Researcher: The target is LP1G.18, from Lysinibacillus, possibly just one domain of it. The binder is a nanobody, numbered sequentially along its chain.

Target: MILVINEKESAVLALHLAIMRKSYKKLIKRDYKARRDVLMQSYDYLLEMVKEAVESENEVNEVHLDELDREVLCAVLSSYVDKLGEIDLNEEMIEQLQTMKELELRCKELMQCEHETA

Starting nanobody: QVQLQESGGGLVQAGGSLRLSCAASGSPVSNLDVGWYRQAPGKEREFVAGIFYGDITYYADSVKGRFTISRDNAKNTVYLQMNSLKPEDTAVYYCAVGTPDSDGIYFLDEAFYNYWGQGTQVTVSS

The two are predicted to dock like this:
């Protein structure tokens, strides 16, 4: 599966992946070690690919995602969109929130995005 | 356990520059999320700049274009380069780090950072 991201989407996604990394590690703490390691490899793959997209200066970049990559991406996007929606935002953060919502919708379209409770 | 020591504060004229340092011990800075906060007299502590995993940075609107955060892993130190200083930049500046064990999930939440320095005074005169 291929995620197609422009320059703005890449920058917003890189910021959020960097910020959410330790929170994601806490989220998966209940999994056994081998599972946690695979999830973090997927997380860091996503961050590396998005950073490369930012550094490339291409208008559009393609990121290849396997099923686990999509699961990780969707979990991060859903959690962070909820958090940003709860605060007073300046114009830049409102634009970031909109970009994140659009990315979340595209991630859900690529696969069914399930919570542990869903 | 992480320990932090800020330095580089002082008195400077408006339009001048200072570079603050945050020296860390107990963990490599490459593994840490590092934020700079400031607190002016009679005001709440506010976020200034952060450098996060993968050297991703973020700046408060009031300092964008004037301040630059960077990291030197060999010296285990984070820097805040402050240019075009204004009297309203007068404050005590604190560095703070988030480790994997911190409770916060959003970088503007102070709980995101679980170790704090003691602060360094910056005074910008007219």
């Amino acid at each position: 599966m291929i995620l197609v991201i422009n320059e703005k989407e890449s920058a917003v996604l890189a910021l959020h992946l960097a910020i959410m990394r330790k929170s994601y590690k806490k989220l998966i703490k209940r999994d056994y070690k081998a599972r946690r390691d695979v999830l973090m490899q997927s997380y860091d793959y996503l961050l590396e690919m998005v950073k490369e997209a930012v550094e490339s200066e291409n208008e559009v970049n393609e990121v290849h995602l396997d099923e686990l990559d999509r699961e990780v991406l969707c979990a991060v996007l859903s959690s962070y969109v909820d958090k940003l929606g709860e605060i007073d935002l300046n114009e830049e953060m409102i634009e970031q929130l909109q970009t994140m919502k659009e990315l979340e919708l595209r991630c859900k379209e690529l696969m069914q995005c399930e919570h542990e409770t869903a | 356990q992480v320990q932090l020591q800020e330095s580089g504060g002082g008195l400077v004229q408006a339009g001048g520059s200072l570079r603050l340092s945050c020296a860390a011990s107990g963990s490599p800075v490459s593994n840490l999320d590092v934020g700079w906060y400031r607190q002016a007299p009679g005001k709440e502590r506010e976020f200034v700049a952060g450098i996060f995993y993968g050297d991703i940075t973020y700046y408060a609107d009031s300092v964008k274009g004037r301040f630059t955060i960077s990291r030197d892993n060999a010296k285990n130190t984070v820097y805040l380069q402050m240019n075009s200083l204004k009297p309203e930049d007068t404050a005590v500046y604190y560095c703070a780090v988030g480790t994997p064990d911190s409770d916060g999930i959003y970088f503007l939440d102070e709980a995101f950072y679980n170790y704090w320095g003691q602060g360094t005074q910056v005074t910008v005169s007219s």

Where does it sit?

Modeller: On a mostly helical surface. CDR2 covers target L15, A18, I19 and L47, while CDR3 reaches K22, K26 and a patch around I87. All structures and binding outcomes here come from computation, with nothing measured.

Researcher: The first round edits the binder's CDR2: F to M at position 52 and Y to F at 58. F52 rests on target A18 and I19, Y58 on L15.

Modeller: That is a much poorer predicted binder, so the start remains the parent. F58 keeps L15, but M52 holds only I19. Flexible methionine may cover this greasy surface less well than a ring, though the lost hydroxyl at 58 could also matter.

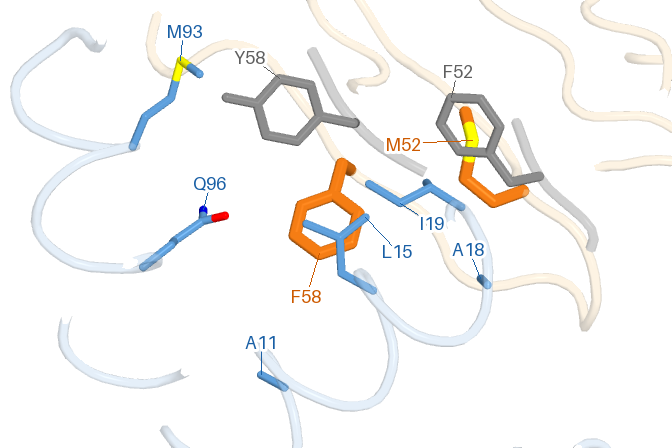
Y58F and F52M near target L15, A18 and I19, with old side chains gray, new ones orange and target residues blue. Throughout, dashed lines are the polar contacts of just the one model drawn; some don't hold up in repeat predictions, and the text doesn't count them.

Researcher: In CDR3, what about P to Q at 100 and F to V at 107? P100 grazes target K22 and K26; F107 lies against I19.

Modeller: It is a comparable predicted binder, and the parent stays. Q100 finds no steady partner, while V107 touches target L15 and I19, suggesting a smaller hydrophobic group can serve there.

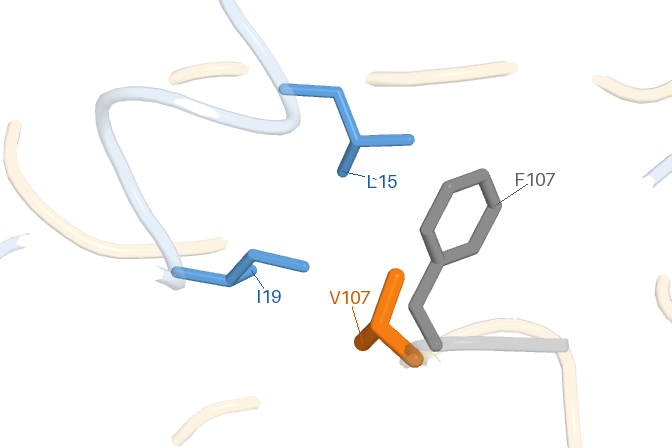
F107V with target L15 and I19, the old binder laid onto the new pose.

Researcher: Next come Y to L at 58, which contacts target L15, and Y to H at 113, a CDR3 position without steady contact.

Modeller: The pair gives a poorer predicted binder and is dropped. L58 still meets L15 and H113 stays uninvolved, but the pose shifts, and binder F107 and F112 lose target I19. That uncovering may be the cost.

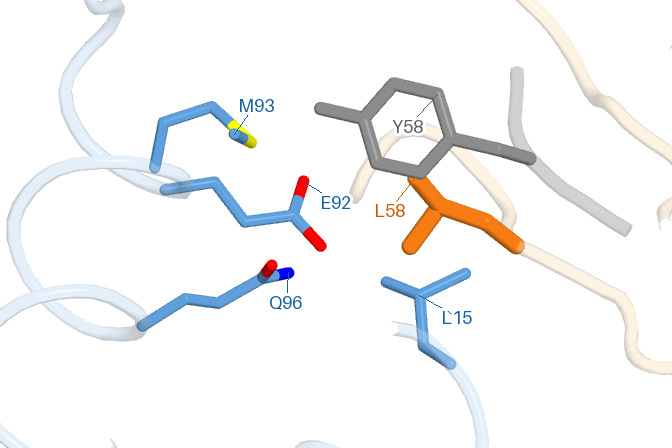
Y58L beside target L15, E92, M93 and Q96.

Researcher: And Y to G at 53 with I to L at 105? Y53 leans on target R21 and L47, I105 on S23 and K83.

Modeller: A poorer predicted binder, also discarded. G53 merely brushes target A18 and L47, and L105 retains only K83. Both edits give up packing, which probably explains it.

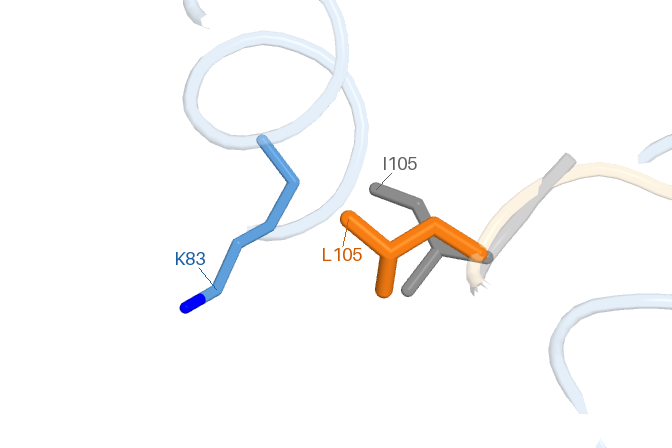
I105L with target K83, the old binder laid onto the new pose.

Researcher: Take G to S at 54 and F to Q at 107. The glycine's backbone hydrogen-bonds to target K51, and F107 touches I19.

Modeller: This makes a poorer predicted binder, so the parent stands. S54 adds a hydrogen bond to K51 and Q107 still meets I19, but binder S102 loses its bond to target K22, and F112 leaves I19. A polar amide may suit that hydrophobic spot badly.

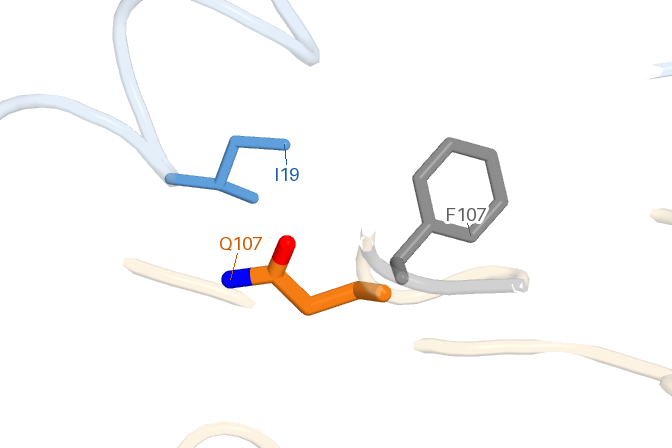
F107Q with target I19, the old binder laid onto the new pose.

Researcher: What of F to M at 52 with F to P at 112? F52 covers target A18 and I19. F112, in CDR3, sits against I19 and K22, with a backbone hydrogen bond to K22.

Modeller: The result is a much poorer predicted binder and is set aside. No reliable pose emerges, so contacts cannot explain it. Removing two rings from I19 is a plausible cause, and proline may also distort the loop.

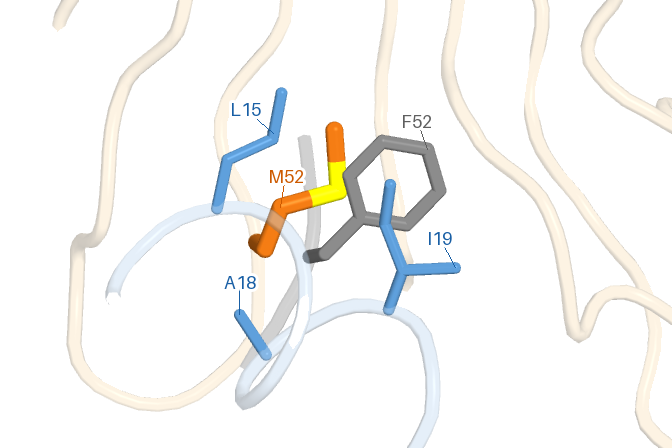
F52M near target L15, A18 and I19.

Researcher: Now P to D at 100 and S to T at 102. P100 skims target K22 and K26, while S102 hydrogen-bonds to K22 and, through backbone, to K26.

Modeller: Together they yield a better predicted binder, which becomes the parent. T102 keeps both bonds, and D100 packs against target K25 and forms a salt bridge with it. An acid should suit this lysine cluster, although the edits' shares cannot be separated.

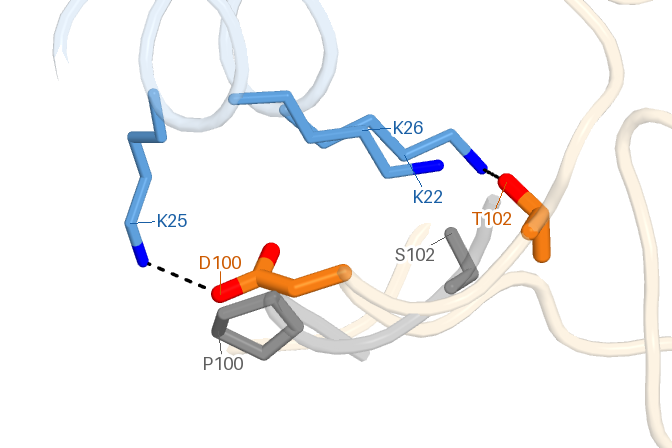
S102T and P100D beside target K22, K25 and K26.

Researcher: Then D to W at 103 and L to V at 108? In this parent, D103 only grazes target K26, and L108 just reaches N90.

Modeller: That variant is a poorer predicted binder and goes no further. W103 spreads over target M20, S23, L27 and S79, and V108 has no steady contact. However, binder D100 loses its salt bridge and T102 both hydrogen bonds. The new packing seemingly cannot repay those losses.

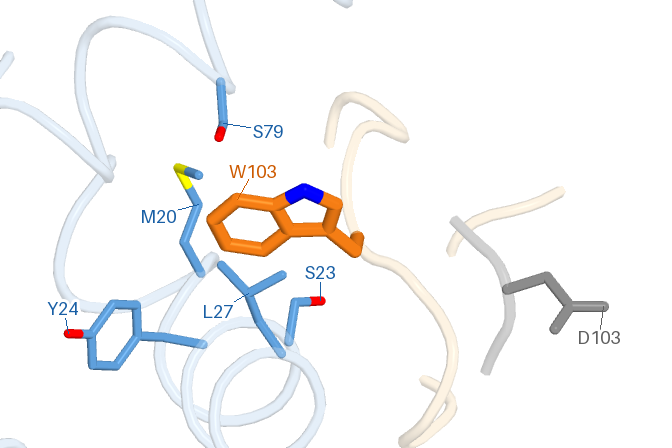
D103W among target M20, S23, L27 and S79, the old binder laid onto the new pose.

Researcher: Consider F to I at 52 and Y to E at 53. F52 now rests on target L15 and I19, Y53 on A18, R21 and L47.

Modeller: A much poorer predicted binder results, and the parent is unchanged. I52 keeps only I19, E53 hardly engages, and the pose moves, taking binder G54 and I56 off target K51. Even near R21, an acid seems no substitute for a ring.

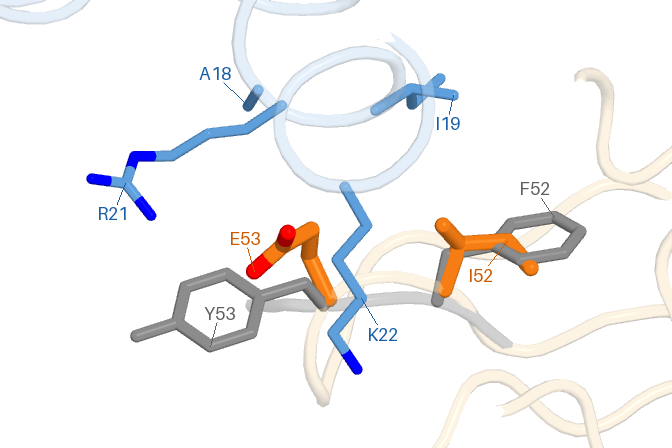
Y53E and F52I near target A18, I19, R21 and K22, the old binder laid onto the new pose.

Researcher: How about Y to L at 53 and F to L at 112? Y53 spans target A18, R21 and L47; F112 contacts I19 and K22.

Modeller: This too is a much poorer predicted binder, and is not kept. L53 misses L47, L112 misses K22, and binder D100's salt bridge disappears. Leucine is hydrophobic, but perhaps too short for these surfaces.

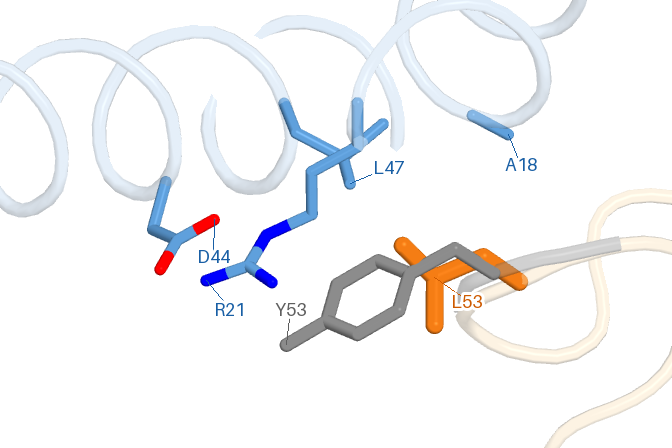
Y53L with target A18, R21, D44 and L47.

Researcher: Next are S to R at 30, a CDR1 position with no steady contact, and F to Y at 112, which meets target I19 and K22.

Modeller: These give a better predicted binder, the new parent. Y112 keeps the packing on I19 and hydrogen-bonds to both its backbone and K22. A ring with a polar tip plausibly fits this boundary between greasy and charged surface. R30 has no steady partner, but could contribute indirectly.

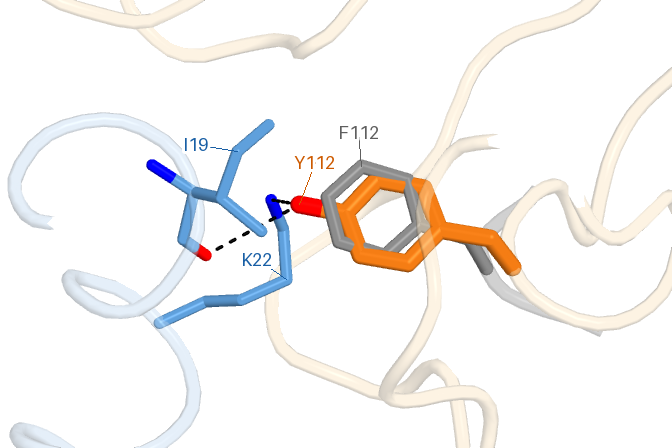
F112Y beside target I19 and K22.

Researcher: What follows D to E at 100 and Y to V at 112? D100 has the salt bridge to target K25 and a backbone bond to K26; Y112 engages I19 and K22.

Modeller: A much poorer predicted binder, so both edits are dropped. E100 only packs against K22, V112 loses steady contact, and a salt bridge from binder D33 to K22 breaks. CDR3's hold on the lysines appears to loosen.

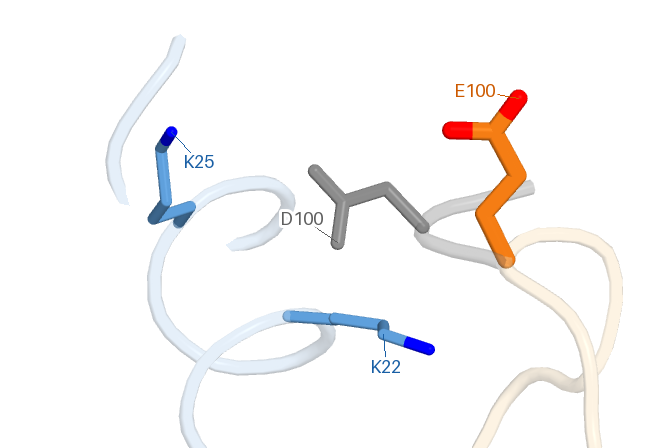
D100E near target K22 and K25.

Researcher: Suppose F to Y at 52 and Y to M at 53. F52 covers target L15 and I19, and Y53 covers A18, R21 and L47.

Modeller: It comes out a poorer predicted binder; the parent holds. Y52 loses L15 and M53 loses L47. Thinner leucine coverage may be responsible, and a ring at 52 does not by itself preserve the packing.

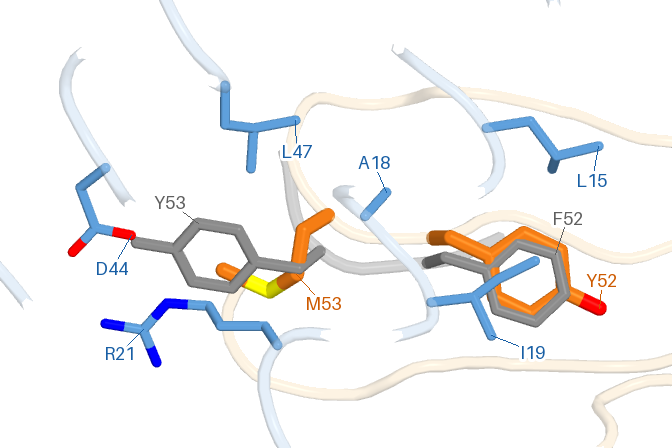
Y53M and F52Y with target L15, A18, I19, R21 and L47.

Researcher: From those same contacts, what about F to V at 52 and Y to D at 53?

Modeller: That produces a much poorer predicted binder, likewise discarded. The pose is too uncertain to read. Presumably two short side chains, one charged, cover this largely hydrophobic surface badly.

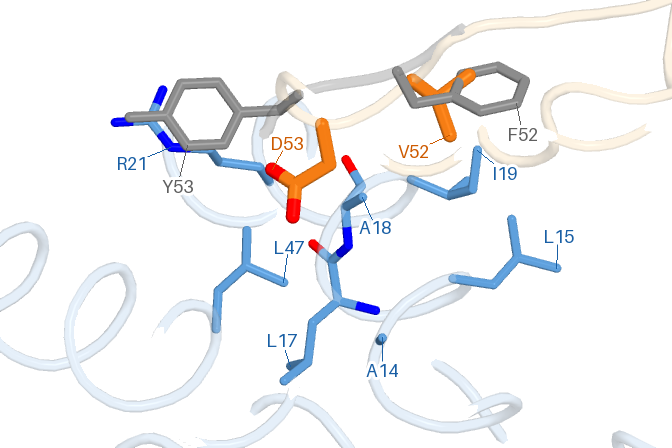
Y53D and F52V near target L15, A18, I19, R21 and L47, the variant laid onto the earlier design's pose.

Researcher: And D to E at 100 with I to Q at 105? D100 pairs with target K25 and K26, while I105 lies on K83 and I87.

Modeller: The combination is a much poorer predicted binder, leaving the parent in place. E100 keeps both polar links, but Q105 loses target I87, and binder Y58 and F107 leave M93. Lost hydrophobic packing may be the cause, though glutamate's extra length cannot be excluded.

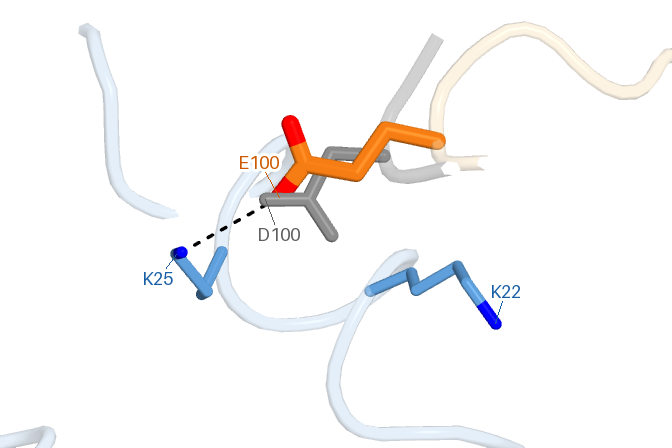
D100E beside target K22 and K25.

Researcher: Then Y to F at 53 and G to V at 104? Y53 touches target A18, R21 and L47; G104, in CDR3, has no steady partner.

Modeller: This is a better predicted binder, and both edits stay. F53 keeps the same partners, so the hydroxyl seems dispensable. V104 makes no steady contact, yet binder I105 gains target Y80 and L84, and T99 gains a backbone bond to K22, while Y112 loses its bond to I19's backbone. Valine may reshape the loop, but neither edit is isolated.

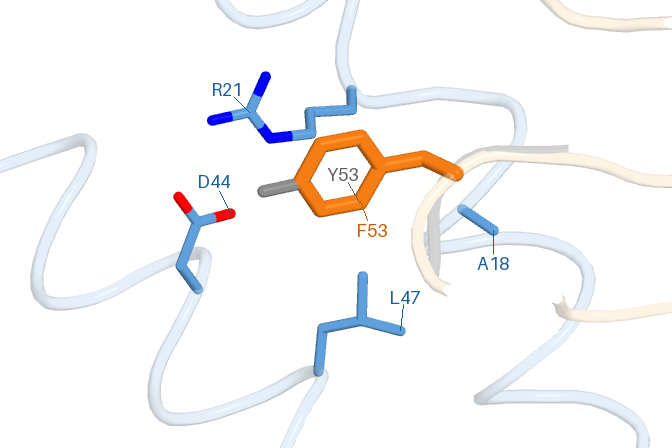
Y53F with target A18, R21, D44 and L47.

Researcher: Which design is best overall?

Modeller: That last one, a much better predicted binder than the start, with a confidently modelled interface. It carries R30, F53, D100, T102, V104 and Y112.

Final nanobody: QVQLQESGGGLVQAGGSLRLSCAASGSPVRNLDVGWYRQAPGKEREFVAGIFFGDITYYADSVKGRFTISRDNAKNTVYLQMNSLKPEDTAVYYCAVGTDDTDVIYFLDEAYYNYWGQGTQVTVSS

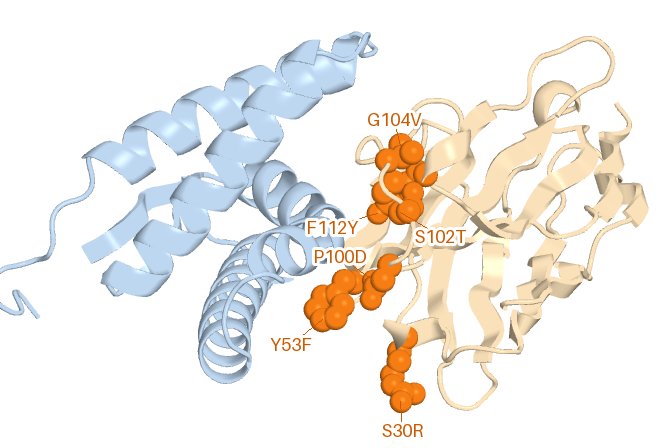
The final complex, target pale blue and binder pale orange, with side chains that differ from the start as orange spheres.

Researcher: So what does this target want from a binder?

Modeller: Edits came in pairs, so preferences at single positions are inferences. The predictions favor hydrophobic cover over target L15, A18, I19 and L47: phenylalanine at binder 52, aromatics at 53 and 112, and support from I56, Y58 and a nonpolar residue at 107. Binder I105 and Y106 cover the patch around target I87.

For target K22, K25 and K26, they favor aspartates at binder 33, 100 and 103, plus backbone hydrogen bonds from CDR3. They disfavor replacing the rings at 52, 53 and 112 with non-aromatic side chains, putting glutamine at 105 or 107, lengthening D100 to glutamate, and adding bulk at 103 at the expense of those lysine contacts.